Tuning a nanobody against a DNA-binding domain

The target is a methylated-DNA-[protein]-cysteine S-methyltransferase DNA binding domain-containing protein, possibly just one domain of it: MEQGTFTDQVYQVVARIPYGRVATYGQIAFFIGAPRSARQVGNALSHTPSFLSLPCHRVVNRLGRTAPGWTEQRRLLEGEGVSFRENGTVDLARSLWRPEE

The starting binder is a nanobody (VHH), numbered straight along its chain: QVQLQESGGGLVQAGGSLRLSCAASGNLSNILLMGWYRQAPGKEREFVAGIFSNGITNYADSVKGRFTISRDNAKNTVYLQMNSLKPEDTAVYYCAVVKGLSSGGTDLKPYWGQGTQVTVSS

Here is the predicted structure of the unmutated complex.
């Protein structure tokens, strides 16, 4: 998959994540047909131009952990009604985006 | 090269409605996003509404429920229906087209229209 095509597809999937829901990097990689590329999804999102207004804060890792060093991410998610467990991870059972629903 | 032509701005009383149109022409391959941004005096340009190539729409929180973006793909035209307008909506509204990276580019760069003034009087 070409680099530009991969990144464009990541952006389009992230744009679909509903308010109050989260997706994992691996889930996004799976949807674009590159299931082993979760790290590359994270890299693409870290370079997202702000003018696209993508809900990058709605993306967490497979354990529900927010991006290291992004202190505002949790606050943004809590403002959308996303619940966090005591260990600081998103409660994926409640908040994971399930697009086939 | 992408050229954008906005229309539909004007003066309207609070609570009123306007419909903006933006026709795109030129090289329209690989469009990722068509959308609307606005800039009030003394403020930075801010996102208002966008429609991605896959049809997904996104809105700024301040306009959700009042504004609706739509697209006519055959005419490469995007529309912004603005209802229940407030004085806070007063701004120059810019149409934007963002082409994706799939054609080999290294940076996303928006193409901007000239802007159309929307003034909402109280």
């Amino acid at each position: 998959m070409e680099q530009g095509t991969f990144t464009d597809q990541v952006y389009q999937v992230v744009a679909r994540i509903p308010y109050g829901r989260v997706a994992t990097y691996g889930q996004i990689a799976f949807f674009i047909g590159a299931p082993r590329s979760a790290r590359q999804v994270g890299n693409a999102l870290s370079h997202t131009p702000s003018f696209l207004s993508l809900p990058c804060h709605r993306v967490v890792n497979r354990l529900g952990r927010t991006a290291p060093g992004w202190t505002e991410q949790r606050r943004l998610l809590e403002g959308e009604g996303v619940s966090f467990r005591e260990n600081g991870t998103v409660d994926l059972a409640r908040s994971l985006w399930r697009p086939e629903e | 090269q992408v050229q954008l032509q906005e229309s539909g701005g004007g003066l309207v009383q609070a609570g009123g409605s306007l419909r903006l149109s933006c026709a795109a022409s030129g090289n329209l391959s690989n469009i990722l996003l068509m959308g609307w941004y606005r800039q009030a005096p003394g403020k930075e340009r801010e996102f208002v509404a966008g429609i991605f190539s896959n049809g997904i729409t996104n809105y700024a929180d301040s306009v959700k429920g009042r504004f609706t973006i739509s697209r006519d793909n055959a005419k490469n035209t995007v529309y912004l229906q603005m209802n229940s307008l407030k004085p806070e909506d007063t701004a120059v509204y810019y149409c934007a087209v963002v082409k994706g990276l799939s054609s080999g580019g290294t940076d996303l760069k928006p193409y901007w229209g000239q802007g159309t003034q929307v003034t909402v009087s109280s």

The site on the target includes a helical stretch bearing Asp8, Tyr11, Gln12, Ala15 and Arg16, and a largely hydrophobic patch around Pro49, Phe51, Leu52 and Leu54. The nanobody meets it with all three CDR loops and part of its framework.

Every structure and binding change here is computed, and none is measured in the lab. Each design adds one mutation to the parent, the best design so far, and is compared with it.

1. With glycine in place of Ile56, the binder is predicted to engage the target far more strongly than the starting design does. In CDR2, the isoleucine rests against the target's Ala15 and Arg16, which glycine only grazes. But the binder's Asn54 now packs against Arg16 and makes a backbone hydrogen bond to it, and its Leu32 reaches the target's Tyr11. Removing the side chain probably lets the loop settle closer. This design becomes the parent.

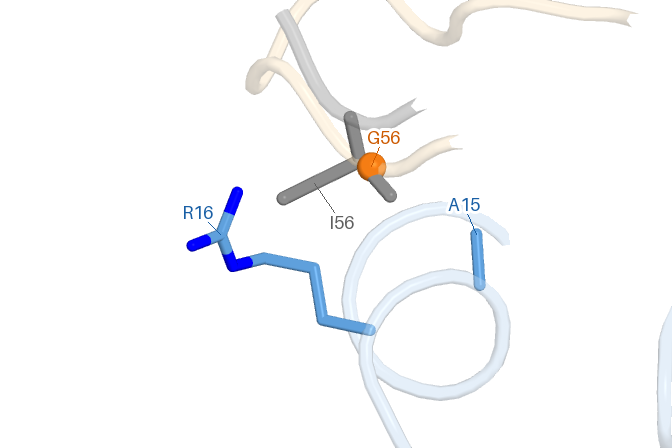
Glycine in place of Ile56 near Ala15 and Arg16, with the old side chain in gray, the new residue in orange and the target's residues in blue. Only one of the repeated predictions is pictured each time, with dashes for its possible hydrogen bonds; the text follows the consensus of the predictions, so the two can differ.

2. Should the binder carry arginine in place of Gly56, its predicted affinity falls sharply. No reliable pose emerges, so there are no new contacts to read. A long, positive side chain may be both crowded and repelled beside the target's Arg16.

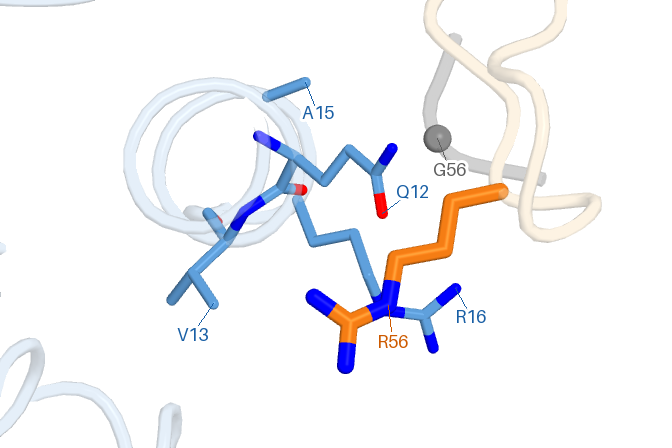
Arginine in place of Gly56, with the target's Gln12, Ala15 and Arg16.

3. Methionine in place of Gly56, set against the target: a large loss in predicted affinity. Again the placement is uncertain. Methionine is neutral, so charge cannot be the whole story here. With isoleucine, arginine and methionine all trailing glycine, the likelier issue is space or backbone flexibility.

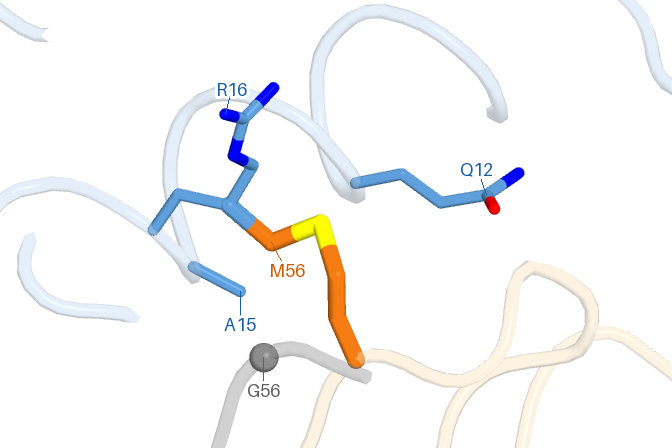
Methionine in place of Gly56, with the target's Gln12, Ala15 and Arg16.

4. Let's talk about tyrosine in place of Leu108. It leaves predicted binding about the same. This CDR3 leucine touches the target's Tyr11, Pro49, Phe51 and Leu52. Tyrosine keeps the first two, gives up the others, and adds contact with Thr7 and a hydrogen bond to Asp8. Elsewhere, the binder's Val98 picks up Leu52, while its Leu32 loses Tyr11 and its Leu101 loses Thr7. The trades seem to cancel, and the parent keeps leucine.

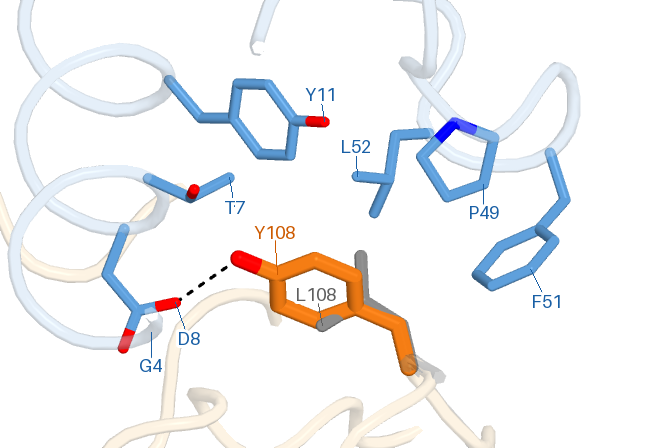
Tyrosine in place of Leu108, with the target's Thr7, Asp8, Tyr11, Pro49, Phe51 and Leu52.

5. With tryptophan in place of Leu33, the modelled binder engages the target far less strongly than the parent. The CDR1 leucine hardly reaches the target's Leu52, whereas tryptophan lies against both Phe51 and Leu52. The binder's Tyr37 and Val98 also gain contacts on that patch, though its Leu32 loses Tyr11 and its Leu108 loses Leu52. The contacts alone don't explain so large a drop.

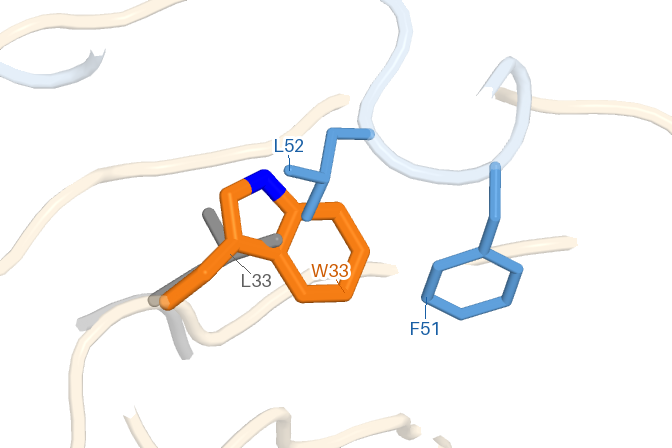
Tryptophan in place of Leu33, with the target's Phe51 and Leu52.

6. Should the binder carry proline in place of Leu32, its expected affinity drops steeply. The parent's leucine, in CDR1, sits against the target's Tyr11 and Gln12, and the mutant has no dependable pose. Proline shortens the hydrophobic reach and constrains the backbone, and either could matter.

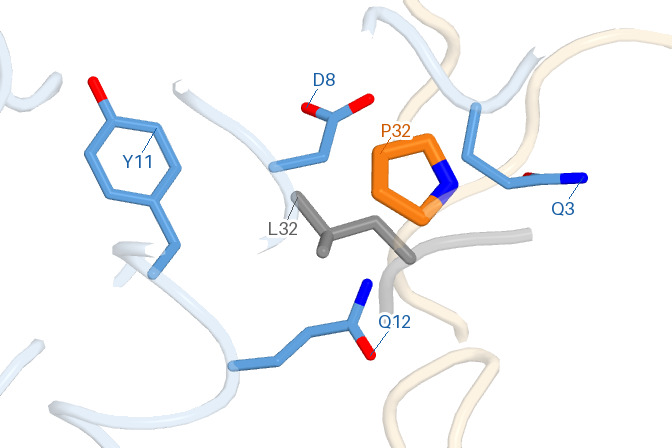
Proline in place of Leu32, with the target's Asp8, Tyr11 and Gln12.

7. Asparagine in place of Leu32: a large loss in computed affinity. This binder cannot be placed with confidence either. Asparagine is close to leucine in size but polar, so together with proline it suggests that the target's Tyr11 and Gln12 favor leucine's nonpolar shape.

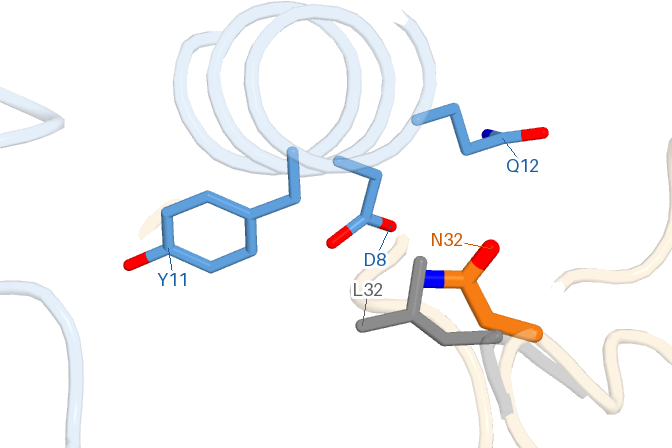
Asparagine in place of Leu32, laid onto the parent's pose, with the target's Asp8, Tyr11 and Gln12.

8. Consider alanine in place of Gly100. It hurts predicted binding badly. The CDR3 glycine only brushes the target's Asp8, yet one added methyl group leaves the pose unresolved. Glycine can take backbone angles that other residues resist, and the loop may depend on that.

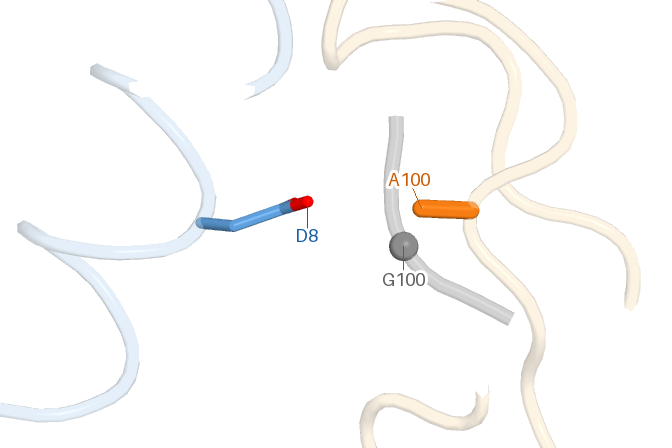
Alanine in place of Gly100, with the target's Asp8.

9. With aspartate in place of Asn54, the binder is predicted to hold the target much less strongly. This CDR2 asparagine packs against and hydrogen-bonds with both Gln12 and Arg16 of the target. Aspartate loses Arg16 despite their opposite charges. It also loses the bond to Gln12's backbone, plausibly because it lacks asparagine's side-chain hydrogen donor. Farther off, the binder's Leu32 and Ser102 shed contacts too.

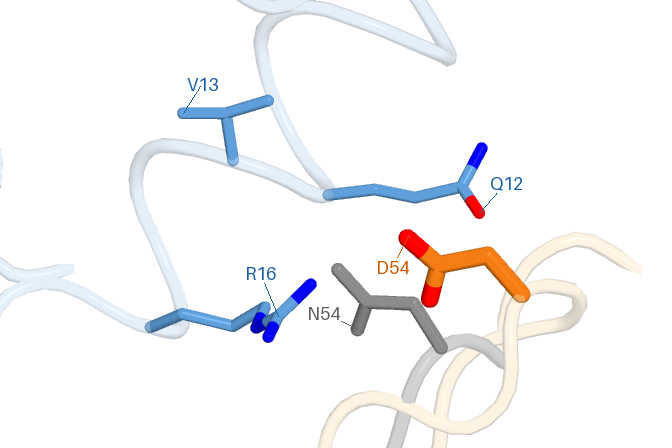
Aspartate in place of Asn54, with the target's Gln12, Val13 and Arg16.

10. Should the binder carry glutamate in place of Leu101, its modelled affinity falls a long way. In CDR3, the leucine covers the target's Gly4 and Thr7 and makes a backbone hydrogen bond to Asp8. Glutamate keeps only that bond, and the binder's neighboring Ser102 loses some of its hold. The likely cost is trading hydrophobic packing for a negative charge near Asp8.

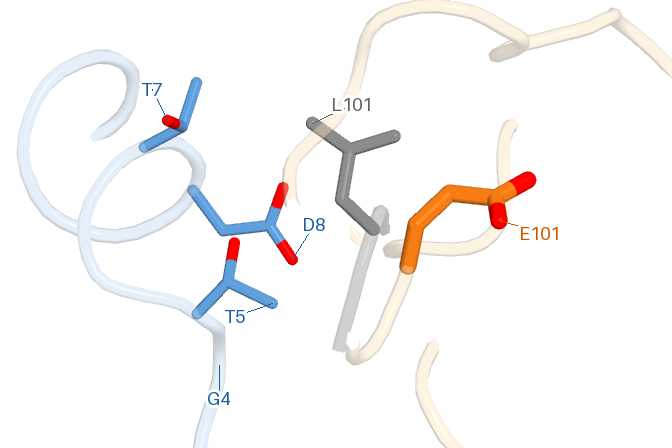
Glutamate in place of Leu101, with the target's Gly4, Thr5, Thr7 and Asp8.

11. Tyrosine in place of Ser102: a large loss in predicted affinity. The CDR3 serine touches the target's Thr5 and hydrogen-bonds to Asp8 through both backbone and side chain. With tyrosine there is no trustworthy pose, perhaps because the ring cannot fit where the loop runs so close to the helix.

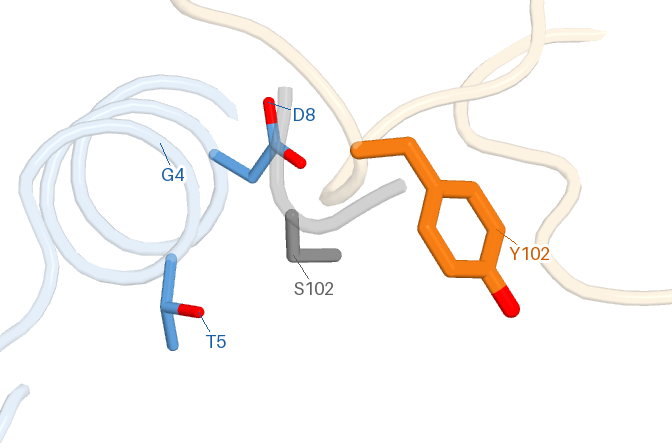
Tyrosine in place of Ser102, with the target's Gly4, Thr5 and Asp8.

12. Let's look at asparagine in place of Ser102. It greatly weakens predicted binding. The contact with the target's Thr5 and both bonds to Asp8 disappear, leaving a glancing touch on Gly4. Even a modest increase in size seems too much here.

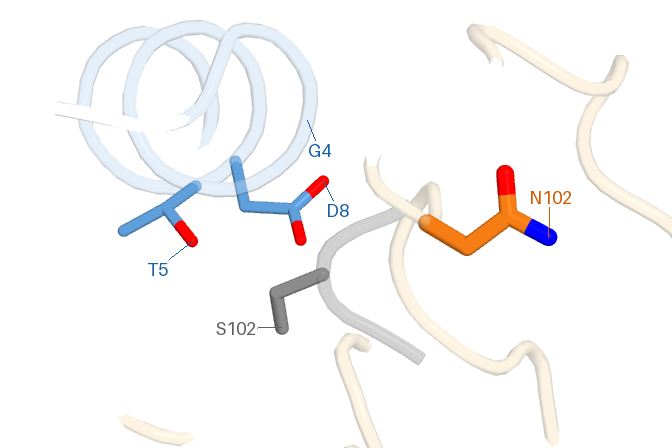
Asparagine in place of Ser102, with the target's Gly4, Thr5 and Asp8.

13. With threonine in place of Asn54, the modelled binder engages the target less strongly than the parent. Threonine still packs against and hydrogen-bonds to the target's Gln12, and the binder's Leu32 gains Leu52. Like aspartate, though, threonine loses Arg16 and the bond to Gln12's backbone. Asparagine's value appears to lie in bridging the two residues.

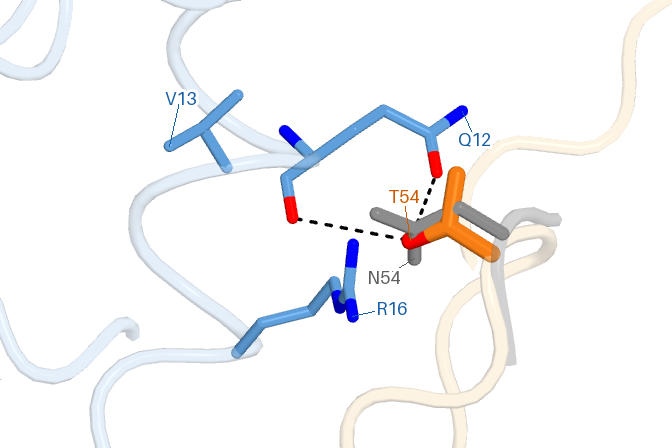
Threonine in place of Asn54, with the target's Gln12, Val13 and Arg16.

14. Should the binder carry tyrosine in place of Leu33, its predicted affinity rises. Where leucine barely reaches, the ring settles onto the target's Phe51 and Leu52. The binder's Phe52 also gains the target's Leu52, while its Leu32 loses Tyr11 and its Leu108 loses Leu52. Tryptophan makes very similar contacts, so they don't explain the difference, but the smaller ring may simply fit better. This design is the new parent.

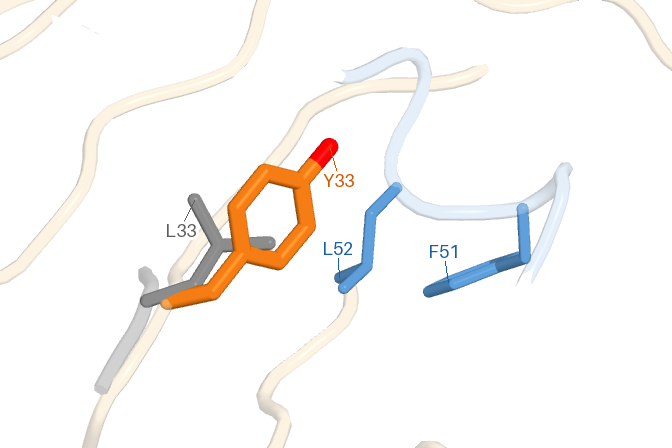
Tyrosine in place of Leu33, with the target's Phe51 and Leu52.

15. Lysine in place of Tyr33: a loss in computed affinity. Lysine hydrogen-bonds to the backbone of the target's Phe51 and Leu52 instead of packing against them. Those bonds apparently don't repay the loss of a ring on a hydrophobic surface.

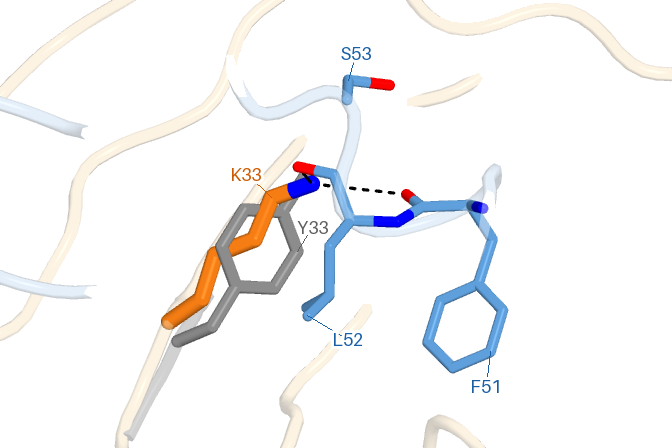
Lysine in place of Tyr33, with the target's Phe51, Leu52 and Ser53.

16. Take glutamate in place of Asn30. It hurts predicted binding. The CDR1 asparagine just skims the target's Asp8, and glutamate makes no lasting contact at all. Repulsion between the two acidic groups is a plausible cause.

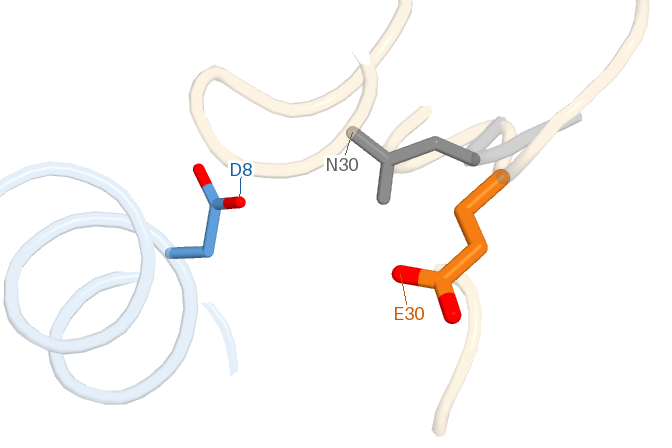
Glutamate in place of Asn30, with the target's Asp8.

17. With lysine in place of Leu108, the binder is expected to engage the target less strongly than the parent. Lysine keeps the packing on the target's Tyr11 and Pro49 and adds a salt bridge to Asp8, which the binder's Leu32 now touches too. However, the binder's Leu101 loses Thr7, and its Ser102 loses Thr5 and its backbone bond to Asp8. The salt bridge seems to come at the expense of the loop's existing grip.

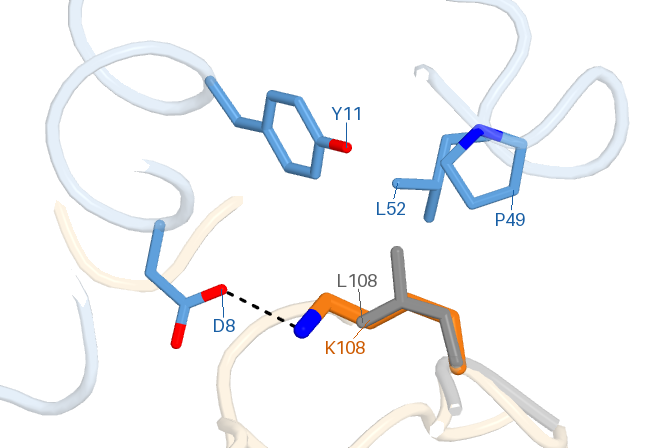
Lysine in place of Leu108, with the target's Asp8, Tyr11, Pro49 and Leu52.

18. Should the binder carry glycine in place of Ser102, its predicted affinity goes up. Glycine gives up the target's Thr5 and the side-chain bond to Asp8, but keeps the backbone bond. The binder's Leu32 gains contact with Asp8, and its Asn54 gains a backbone bond to Gln12. As tyrosine and asparagine suggested, a close backbone approach seems to matter more here than a side chain. This design becomes the parent.

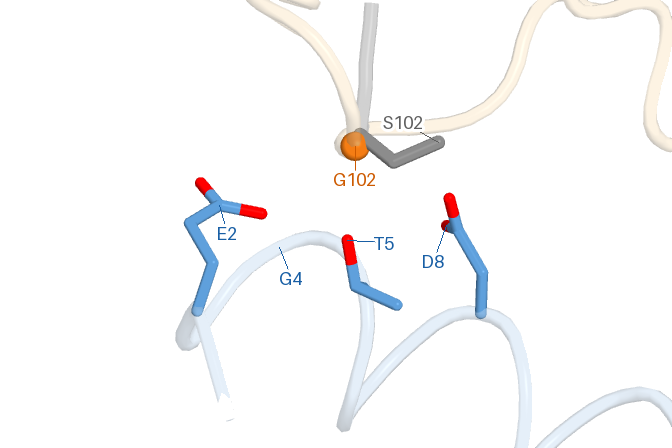
Glycine in place of Ser102, with the target's Gly4, Thr5 and Asp8.

19. Glutamate in place of Tyr33: a large loss in predicted affinity. In this parent the tyrosine rests on the target's Leu52, and without it no convincing pose appears. As with lysine, a charge probably suits this hydrophobic patch poorly.

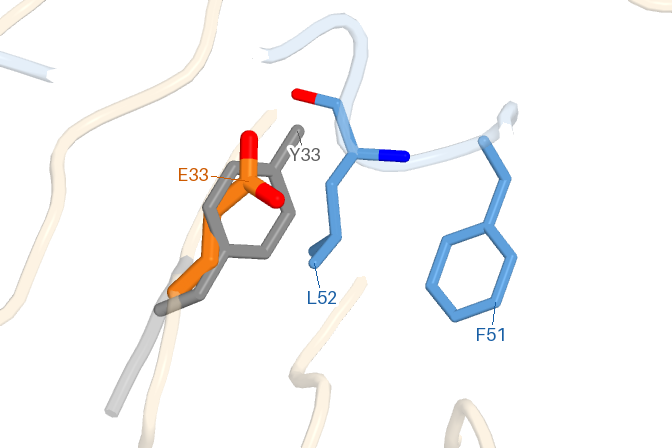
Glutamate in place of Tyr33, laid onto the parent's pose, with the target's Phe51 and Leu52.

The best design overall is design 18, which carries glycine in place of Ile56, tyrosine in place of Leu33 and glycine in place of Ser102. It is predicted to bind far better than the start, with a confidently modelled interface.

Its sequence is: QVQLQESGGGLVQAGGSLRLSCAASGNLSNILYMGWYRQAPGKEREFVAGIFSNGGTNYADSVKGRFTISRDNAKNTVYLQMNSLKPEDTAVYYCAVVKGLGSGGTDLKPYWGQGTQVTVSS

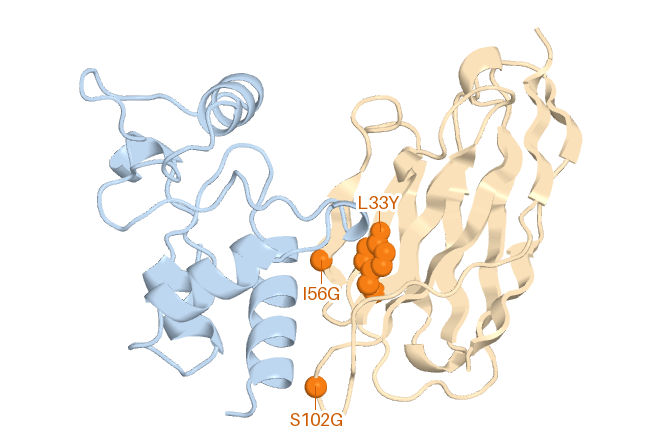
The whole final complex, with the target in pale blue, the binder in pale orange and the mutated positions as orange spheres.

So what does this target want? Along its helix, the predictions favor a binder that can come close, with glycine at 56, 100 and 102. They favor Asn54 to bridge the target's Gln12 and Arg16, leucine at 32 against Asp8 and Gln12, and leucine at 101 over Gly4 and Thr7. The target's Asp8 is best met by backbone hydrogen bonds from positions 101 and 102.

On the hydrophobic patch, the predictions favor tyrosine at 33 against the target's Leu52, and leucine or tyrosine at 108 against Tyr11 and Pro49. The binder's Tyr37, Phe47, Phe52, Ser53, Asn58, Val98 and Pro110 also contribute to the modelled interface, though none is varied here.

The predictions disfavor larger residues at the three glycines, proline or asparagine at 32, tryptophan or a charge at 33, aspartate or threonine at 54, glutamate at 30 or 101, and lysine at 108, even with its salt bridge.